# Tuning an antibody against a WYL domain protein

The target is a WYL domain-containing protein from Myxococcota: MHADHQVFLDAIAAKRKLSVRFFDRKKNKERVVTCAPLDFGPLRGELEPVDRYQLWDLEGKRKPLNIPLLPADVVTMTPLDDTFDPATIITWAFKPGAWRVPRDWAEFS

The starting antibody Fv, numbered sequentially along each chain: VH: EVQLVESGGGLVQPGGSLRLSCEASEIDDLGFLMNWVRQAPGKGLEWVSIIDVRGDAYYADSVKGRFTISRDNSKNTMYLQMNSLRAEDTAVYYCARSIDWAPFVFWGQGTLVTVSS VL: QSVLTQPPSVSAAPGQKVTISCSGSSSNIGDDFVSWYQQLPGTAPKLLIYDNNKRRSGIPDRFSGSKSGTSATLGITGLQTGDEADYYCGTFDDSTDQTVFGGGTKLTVL

Structure prediction before any mutation:
Amino acid sequence: MHADHQVFLDAIAAKRKLSVRFFDRKKNKERVVTCAPLDFGPLRGELEPVDRYQLWDLEGKRKPLNIPLLPADVVTMTPLDDTFDPATIITWAFKPGAWRVPRDWAEFS
Amino acid sequence: EVQLVESGGGLVQPGGSLRLSCEASEIDDLGFLMNWVRQAPGKGLEWVSIIDVRGDAYYADSVKGRFTISRDNSKNTMYLQMNSLRAEDTAVYYCARSIDWAPFVFWGQGTLVTVSS
Amino acid sequence: QSVLTQPPSVSAAPGQKVTISCSGSSSNIGDDFVSWYQQLPGTAPKLLIYDNNKRRSGIPDRFSGSKSGTSATLGITGLQTGDEADYYCGTFDDSTDQTVFGGGTKLTVL
Repeated sequence: MHADHQVFLDAIAAKRKLSVRFFDRKKNKERVVTCAPLDFGPLRGELEPVDRYQLWDLEGKRKPLNIPLLPADVVTMTPLDDTFDPATIITWAFKPGAWRVPRDWAEFS
Repeated sequence: EVQLVESGGGLVQPGGSLRLSCEASEIDDLGFLMNWVRQAPGKGLEWVSIIDVRGDAYYADSVKGRFTISRDNSKNTMYLQMNSLRAEDTAVYYCARSIDWAPFVFWGQGTLVTVSS
Repeated sequence: QSVLTQPPSVSAAPGQKVTISCSGSSSNIGDDFVSWYQQLPGTAPKLLIYDNNKRRSGIPDRFSGSKSGTSATLGITGLQTGDEADYYCGTFDDSTDQTVFGGGTKLTVL
């Protein structure tokens, strides 16, 4: 787990935006994104059953906007004053029980 | 373990249409994207289309305007609507799941589409 | 003409080693992860190597991947007759917003 793990969990609960600084393994450099925290858990299947921070890039141009980060690649997670609306992110037929991290996001819990 | 099963292939005349389906088990809606990849007889792999959980889609230039990818997350099913089919669309069509644009982690067995008079 | 260039074929005797090259550009291999796929005769492709050099679980360590600049290489040591297959490299091309593959390399074990 990253040292800012509780910041991530609190931001999910409060629907608070995060500024996340991380090492981008594809580009081999640090990046900073403004994001919505979605969950903490592994990708499904057999490829890598390792827990990752699931972040939604709120300012990204190219899909997919989900950024799954290993804890070791996170430098900092900093809460912002702004909040996000889960309905602007979750535009698909959402399945109950989809999240590992519990939250009160109404129909998107 | 994720399994992907394609269906809907067959013989069709040029200008015709087919709809392919891909049923998947154990879908992670957030962590994986769905793709169609095709392979003409005796040829290499050609990426055709990708769709994310929100329905945002991209297409290869060779199929833009003729093919439409879609998904029904409630049924764990992806579709490829193929219209205005041409002889060069003849291929085995694979359903594949990727984490991002690559790698393709899970592949179905493929379904053969033959476009011939 | 494939965006990524692979040799059409390679061959070697059982027990030997081969390398398969994959040449691209700064908009694909140079800026994104490379993956490698094996396609045995009459079967669907399967993922061997992802993130340039990571083996998928269950893939023997005689398969290896590497990347340098705009080129990638698949290495196979201790060749077995069951390794006869077509091998494809793949990556994302950010100039065209598409996944791209190499043309494939047929490995023959003689």

Every structure here, and every verdict on whether binding rises, falls or holds, is computed rather than measured.

## CDR-H1 and the surrounding loops

Problem: What do heavy D28G, D29E and I99N do together? D28 has no lasting contact, D29 grazes target W92 and K95, and I99 rests against target L43 and L47.

Solution: The design ranks far worse than the start, with no reliable binding mode. Putting polar asparagine beside leucines may hurt, but no mutation is tested alone.

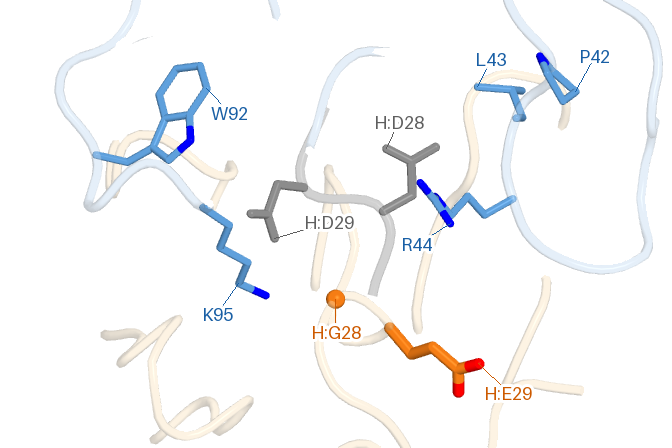
Heavy D28G and D29E, overlaid on the earlier pose, near target R44, W92 and K95, with old side chains gray, new ones orange and target residues blue. Each close-up shows one of several predicted models, with close polar atoms joined by dashes; a bond that most other predictions lack is treated as absent in the text.

Problem: How does heavy F32D fare with light F33Y and D51K? F32 brushes target L43, F33 lies against target R25 and K26, and D51 sits near the like-charged target E48.

Solution: Much weaker binding is predicted. Lysine should suit E48, but no dependable complex emerges to show which change is costly.

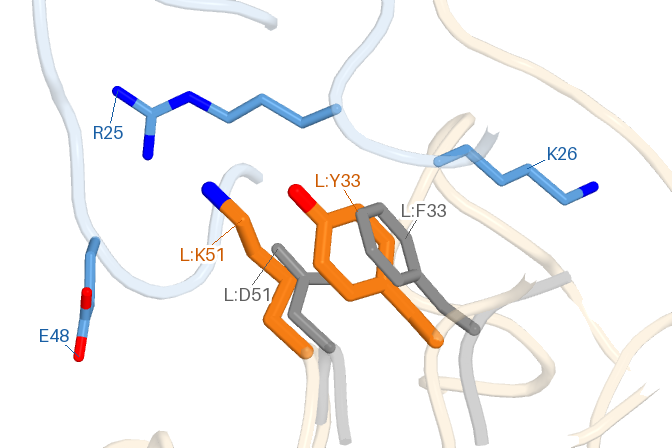
Light F33Y and D51K with target R25, K26 and E48.

Problem: What happens with heavy L30P? The leucine nestles against target L38, Q54 and N66.

Solution: It ranks worse. Proline touches only target W92, probably because its compact ring cannot reach where leucine does.

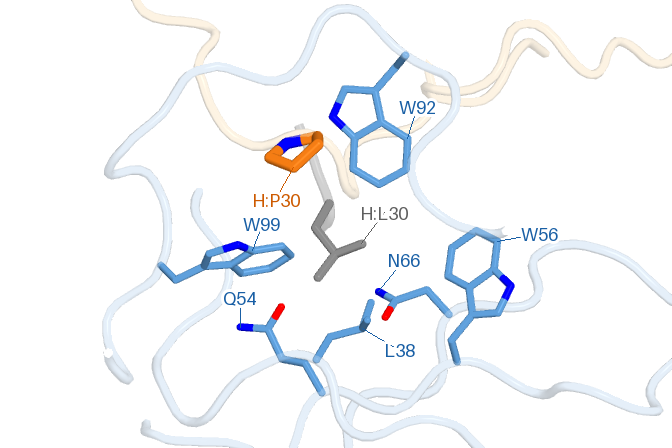
Heavy L30P among target L38, Q54, N66 and W92.

Problem: Heavy Y58 leans on target K63. What does Y58D do?

Solution: Predicted binding is far weaker. D58 forms a salt bridge with K63, but the antibody shifts and heavy D100 loses its bridge to target K26. The rearrangement may cost more than the new pairing earns.

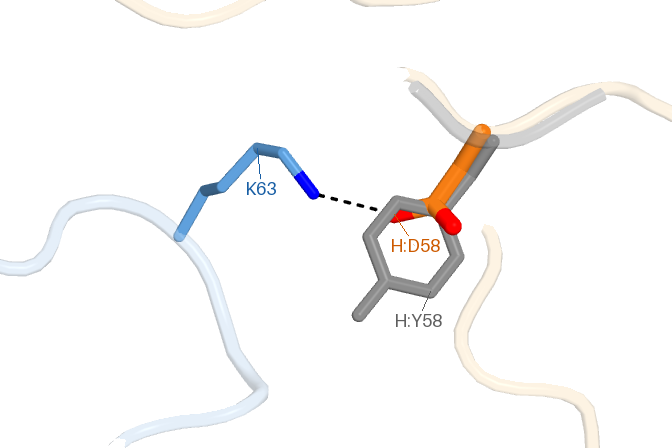
Heavy Y58D and target K63, with the old binder overlaid on the new pose.

Problem: How does heavy L30Y compare with leucine against target L38, Q54 and N66?

Solution: The ranking holds about level, so the start remains the best design so far. Tyrosine keeps those partners and adds target L43, W92 and W99. The patch apparently has room for a ring without rewarding it.

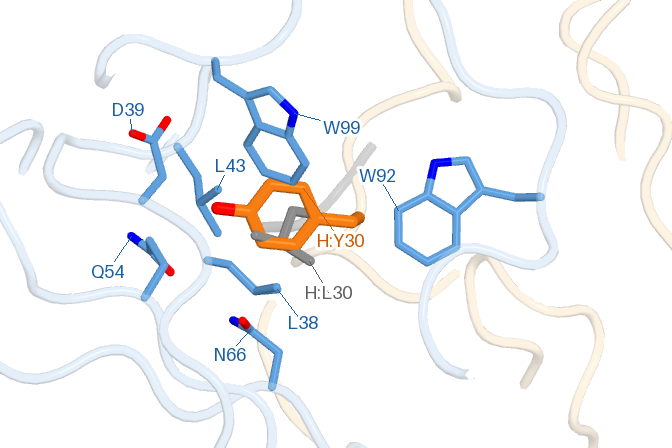
Heavy L30Y with target L38, L43, Q54, N66, W92 and W99.

## The light-chain edge and the heavy-chain center

Problem: What comes of heavy D100E with light D32N and Y50W? D100 pairs with target K26 and touches P64, while D32 skims K26. Y50 lies against target L47 and E48, hydrogen-bonding to the latter.

Solution: This design ranks far worse and has no trustworthy placement. A longer acid or the missing tyrosine hydroxyl could upset polar contacts, though the effects cannot be separated.

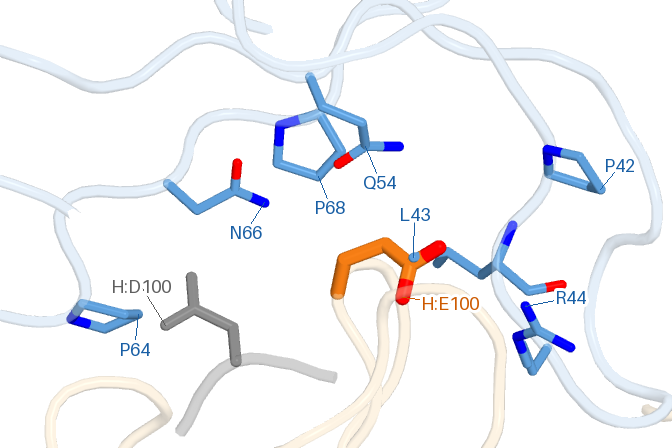
Heavy D100E, overlaid on the earlier pose, near target P64 and N66.

Problem: What about heavy I27L, G31V and V53I? I27 grazes target R44, G31 grazes target L43, and V53 rests on target W92.

Solution: Predicted binding is essentially unchanged. L27 makes no stable contact, V31 meets target L43 and N66, and I53 stays on W92. Light K54 loses its salt bridge to target E48, so gains and losses may cancel.

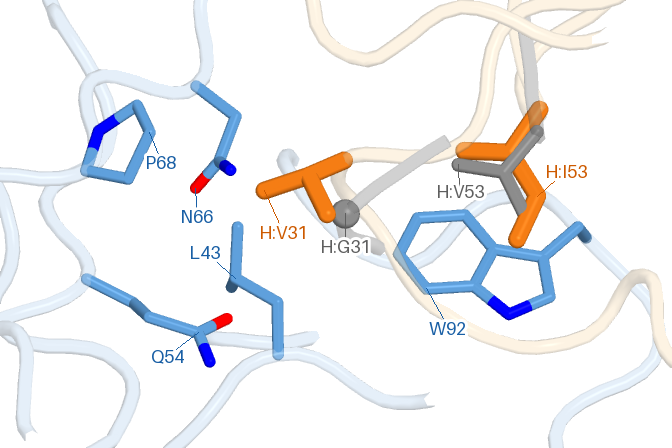
Heavy G31V and V53I with target L43, N66 and W92.

Problem: How do heavy L30V and G31P work with light D97F? L30 contacts target L38, Q54 and N66, G31 brushes target L43, and D97 forms a salt bridge with target R62.

Solution: The combination is predicted to bind much more weakly. V30 moves to target R44, P31 skims target W92, and F97 touches R62 with no charge to pair. Leaving the L38 patch and losing the bridge are both plausible causes.

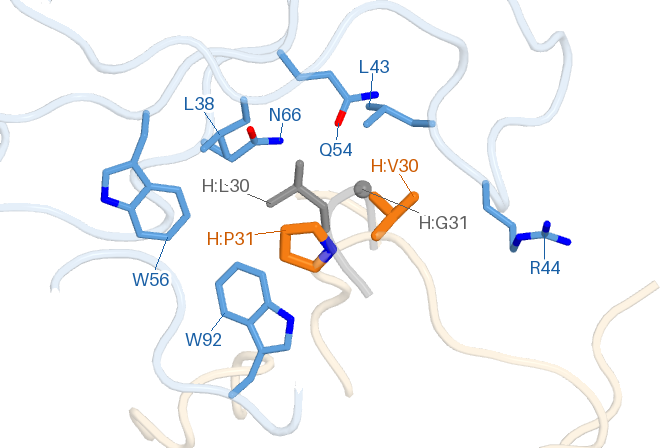
Heavy L30V and G31P near target L38, R44 and W92.

Problem: Light D32 makes only glancing contact with target K26. What does D32W change?

Solution: It ranks far worse. Tryptophan presses against target K26, K27 and R62, while light D31 loses its backbone hydrogen bond to K27. This positive patch probably prefers a small acid to a bulky ring.

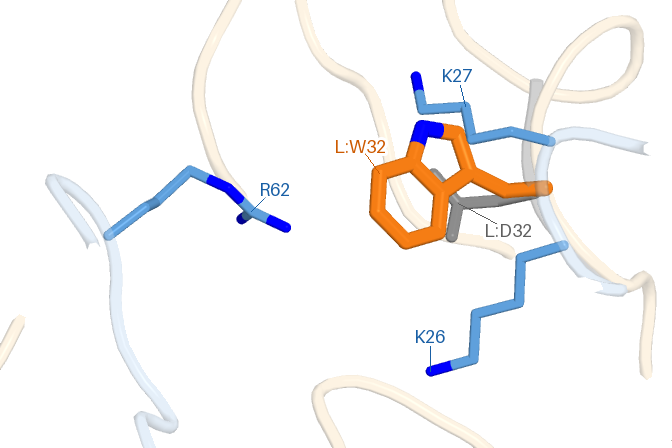
Light D32W with target K26, K27 and R62.

Problem: What follows from heavy F32I, L33F and F106G? F32 grazes target L43, L33 sits on target P64, and F106 covers target G45.

Solution: The design ranks about the same. I32 brushes target R44, F33 keeps P64, and G106 loses steady contact. The ring at 106 seems dispensable, at least in this combination.

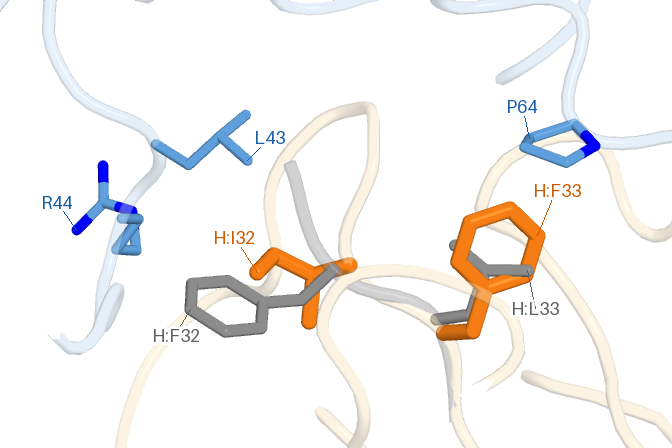
Heavy F32I and L33F with target L43, R44 and P64.

Problem: And heavy L33E and R54L with light D97P? L33 touches target P64, and D97 pairs with target R62. R54 lies against target W56 and W92 and hydrogen-bonds to the I89 backbone.

Solution: The ranking is far worse, with no convincing complex. Charge at a nonpolar contact could be responsible, as could losing the arginine or the acid. The start is still the best design so far.

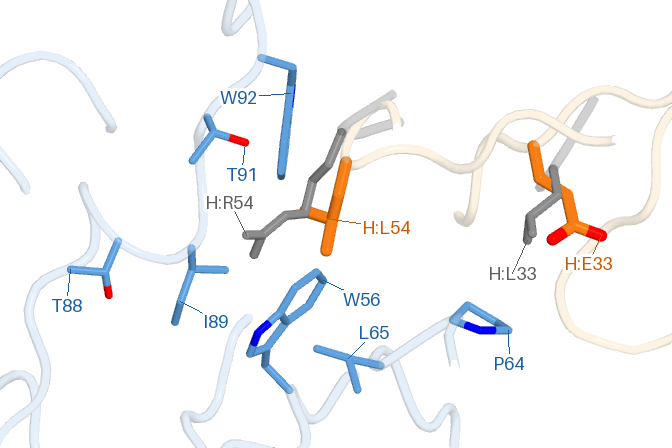
Heavy L33E and R54L, overlaid on the earlier pose, near target W56, P64, I89 and W92.

## Heavy position 30 and CDR-H2

Problem: What do heavy L30I and P103L do with light D31S? L30 meets target L38, Q54 and N66, and P103 skims target L47. D31 holds target K27 through a salt bridge and a backbone hydrogen bond.

Solution: Tighter binding is predicted, making this the best design so far. I30 settles against target W56 and W92, while L103 still only skims L47. S31 keeps the hydrogen bond, and light D32 takes over the bridge. Isoleucine may suit the tryptophans, but the credit belongs to the set.

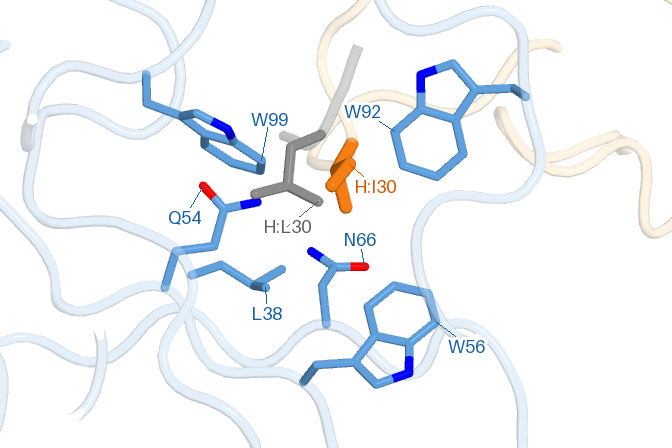
Heavy L30I with target L38, Q54, W56, N66 and W92.

Problem: Heavy A57 has no persistent target contact. What does A57P do to this new design?

Solution: It ranks worse and is dropped. Proline makes no lasting contact either, but heavy W101 loses its hydrogen bond to the target K63 backbone. Stiffening CDR-H2 may disturb its neighbors.

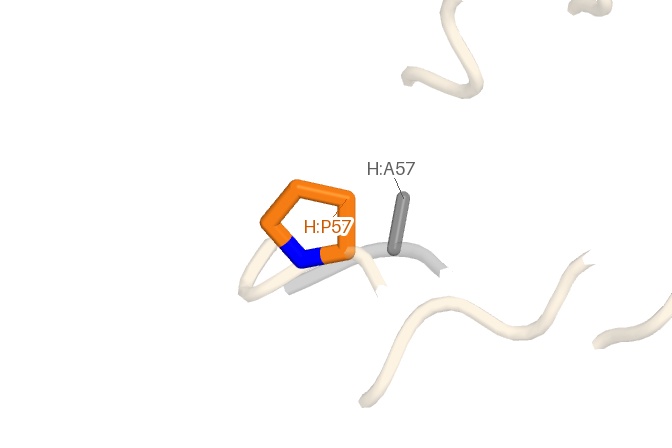
Heavy A57P, with no target residue close enough to draw.

Problem: How does heavy Y58D fare on this background, where Y58 again leans on target K63?

Solution: It ranks better and becomes the best design so far. D58 pairs with K63, and light L47 gains contact with target L47. The same mutation ranked far worse on the start, so the bridge probably pays only when the surrounding interface accommodates it.

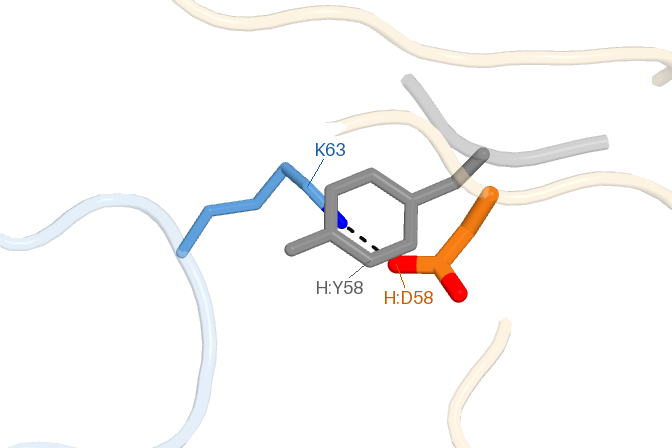
Heavy Y58D with target K63.

Problem: What about heavy I30P and L103T with light S31D? I30 now touches target L38, L43, Q54, W92 and W99, L103 grazes target L47, and S31 hydrogen-bonds to target K27.

Solution: The design is predicted to bind more weakly and is set aside. T103 and D31 keep their predecessors' contacts, but P30 retains only W92. That echoes L30P alone, making proline the likeliest cause.

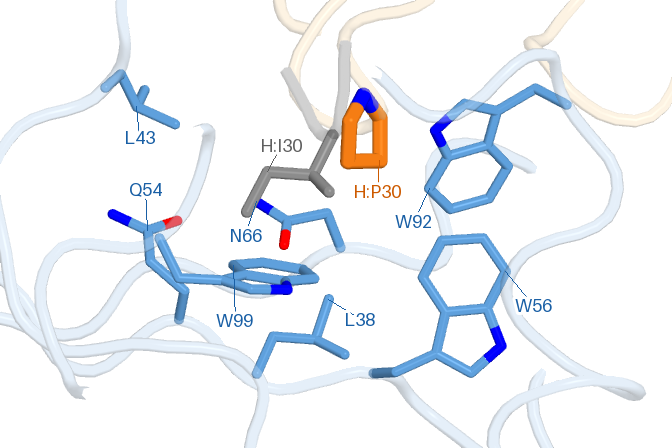
Heavy I30P among target L38, L43, Q54, W92 and W99.

## What this target wants

The overall best design carries heavy L30I, Y58D and P103L plus light D31S, and ranks far better than the start.

Its sequence: VH: EVQLVESGGGLVQPGGSLRLSCEASEIDDIGFLMNWVRQAPGKGLEWVSIIDVRGDADYADSVKGRFTISRDNSKNTMYLQMNSLRAEDTAVYYCARSIDWALFVFWGQGTLVTVSS VL: QSVLTQPPSVSAAPGQKVTISCSGSSSNIGSDFVSWYQQLPGTAPKLLIYDNNKRRSGIPDRFSGSKSGTSATLGITGLQTGDEADYYCGTFDDSTDQTVFGGGTKLTVL

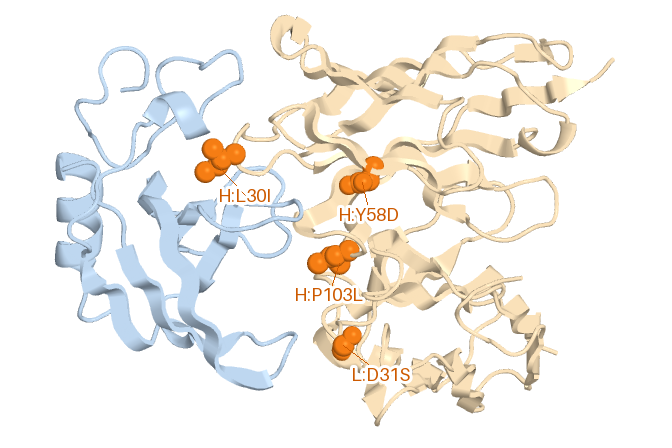
The final complex, with the target pale blue, the binder pale orange and the changed side chains as orange spheres.

The predictions favor a sizeable hydrophobic side chain at heavy 30, reaching the patch around target L38 and W92. Isoleucine, leucine and tyrosine all fit. Nonpolar residues at heavy 33 and 53 cover target P64 and W92, and heavy R54 lies against target W56 and W92.

They also favor acids facing the target's basic loops: heavy D100 at K26, light D94 at K27, light D97 at R62, and heavy D56 and D58 at K63. D58 helps only on the revised background. Heavy W101 and light Y50 add hydrogen bonds, though most of these retained contacts are never tested individually.

The predictions argue against proline at heavy 30 or 57 and tryptophan at light 32. Extra contact alone does not earn a better rank.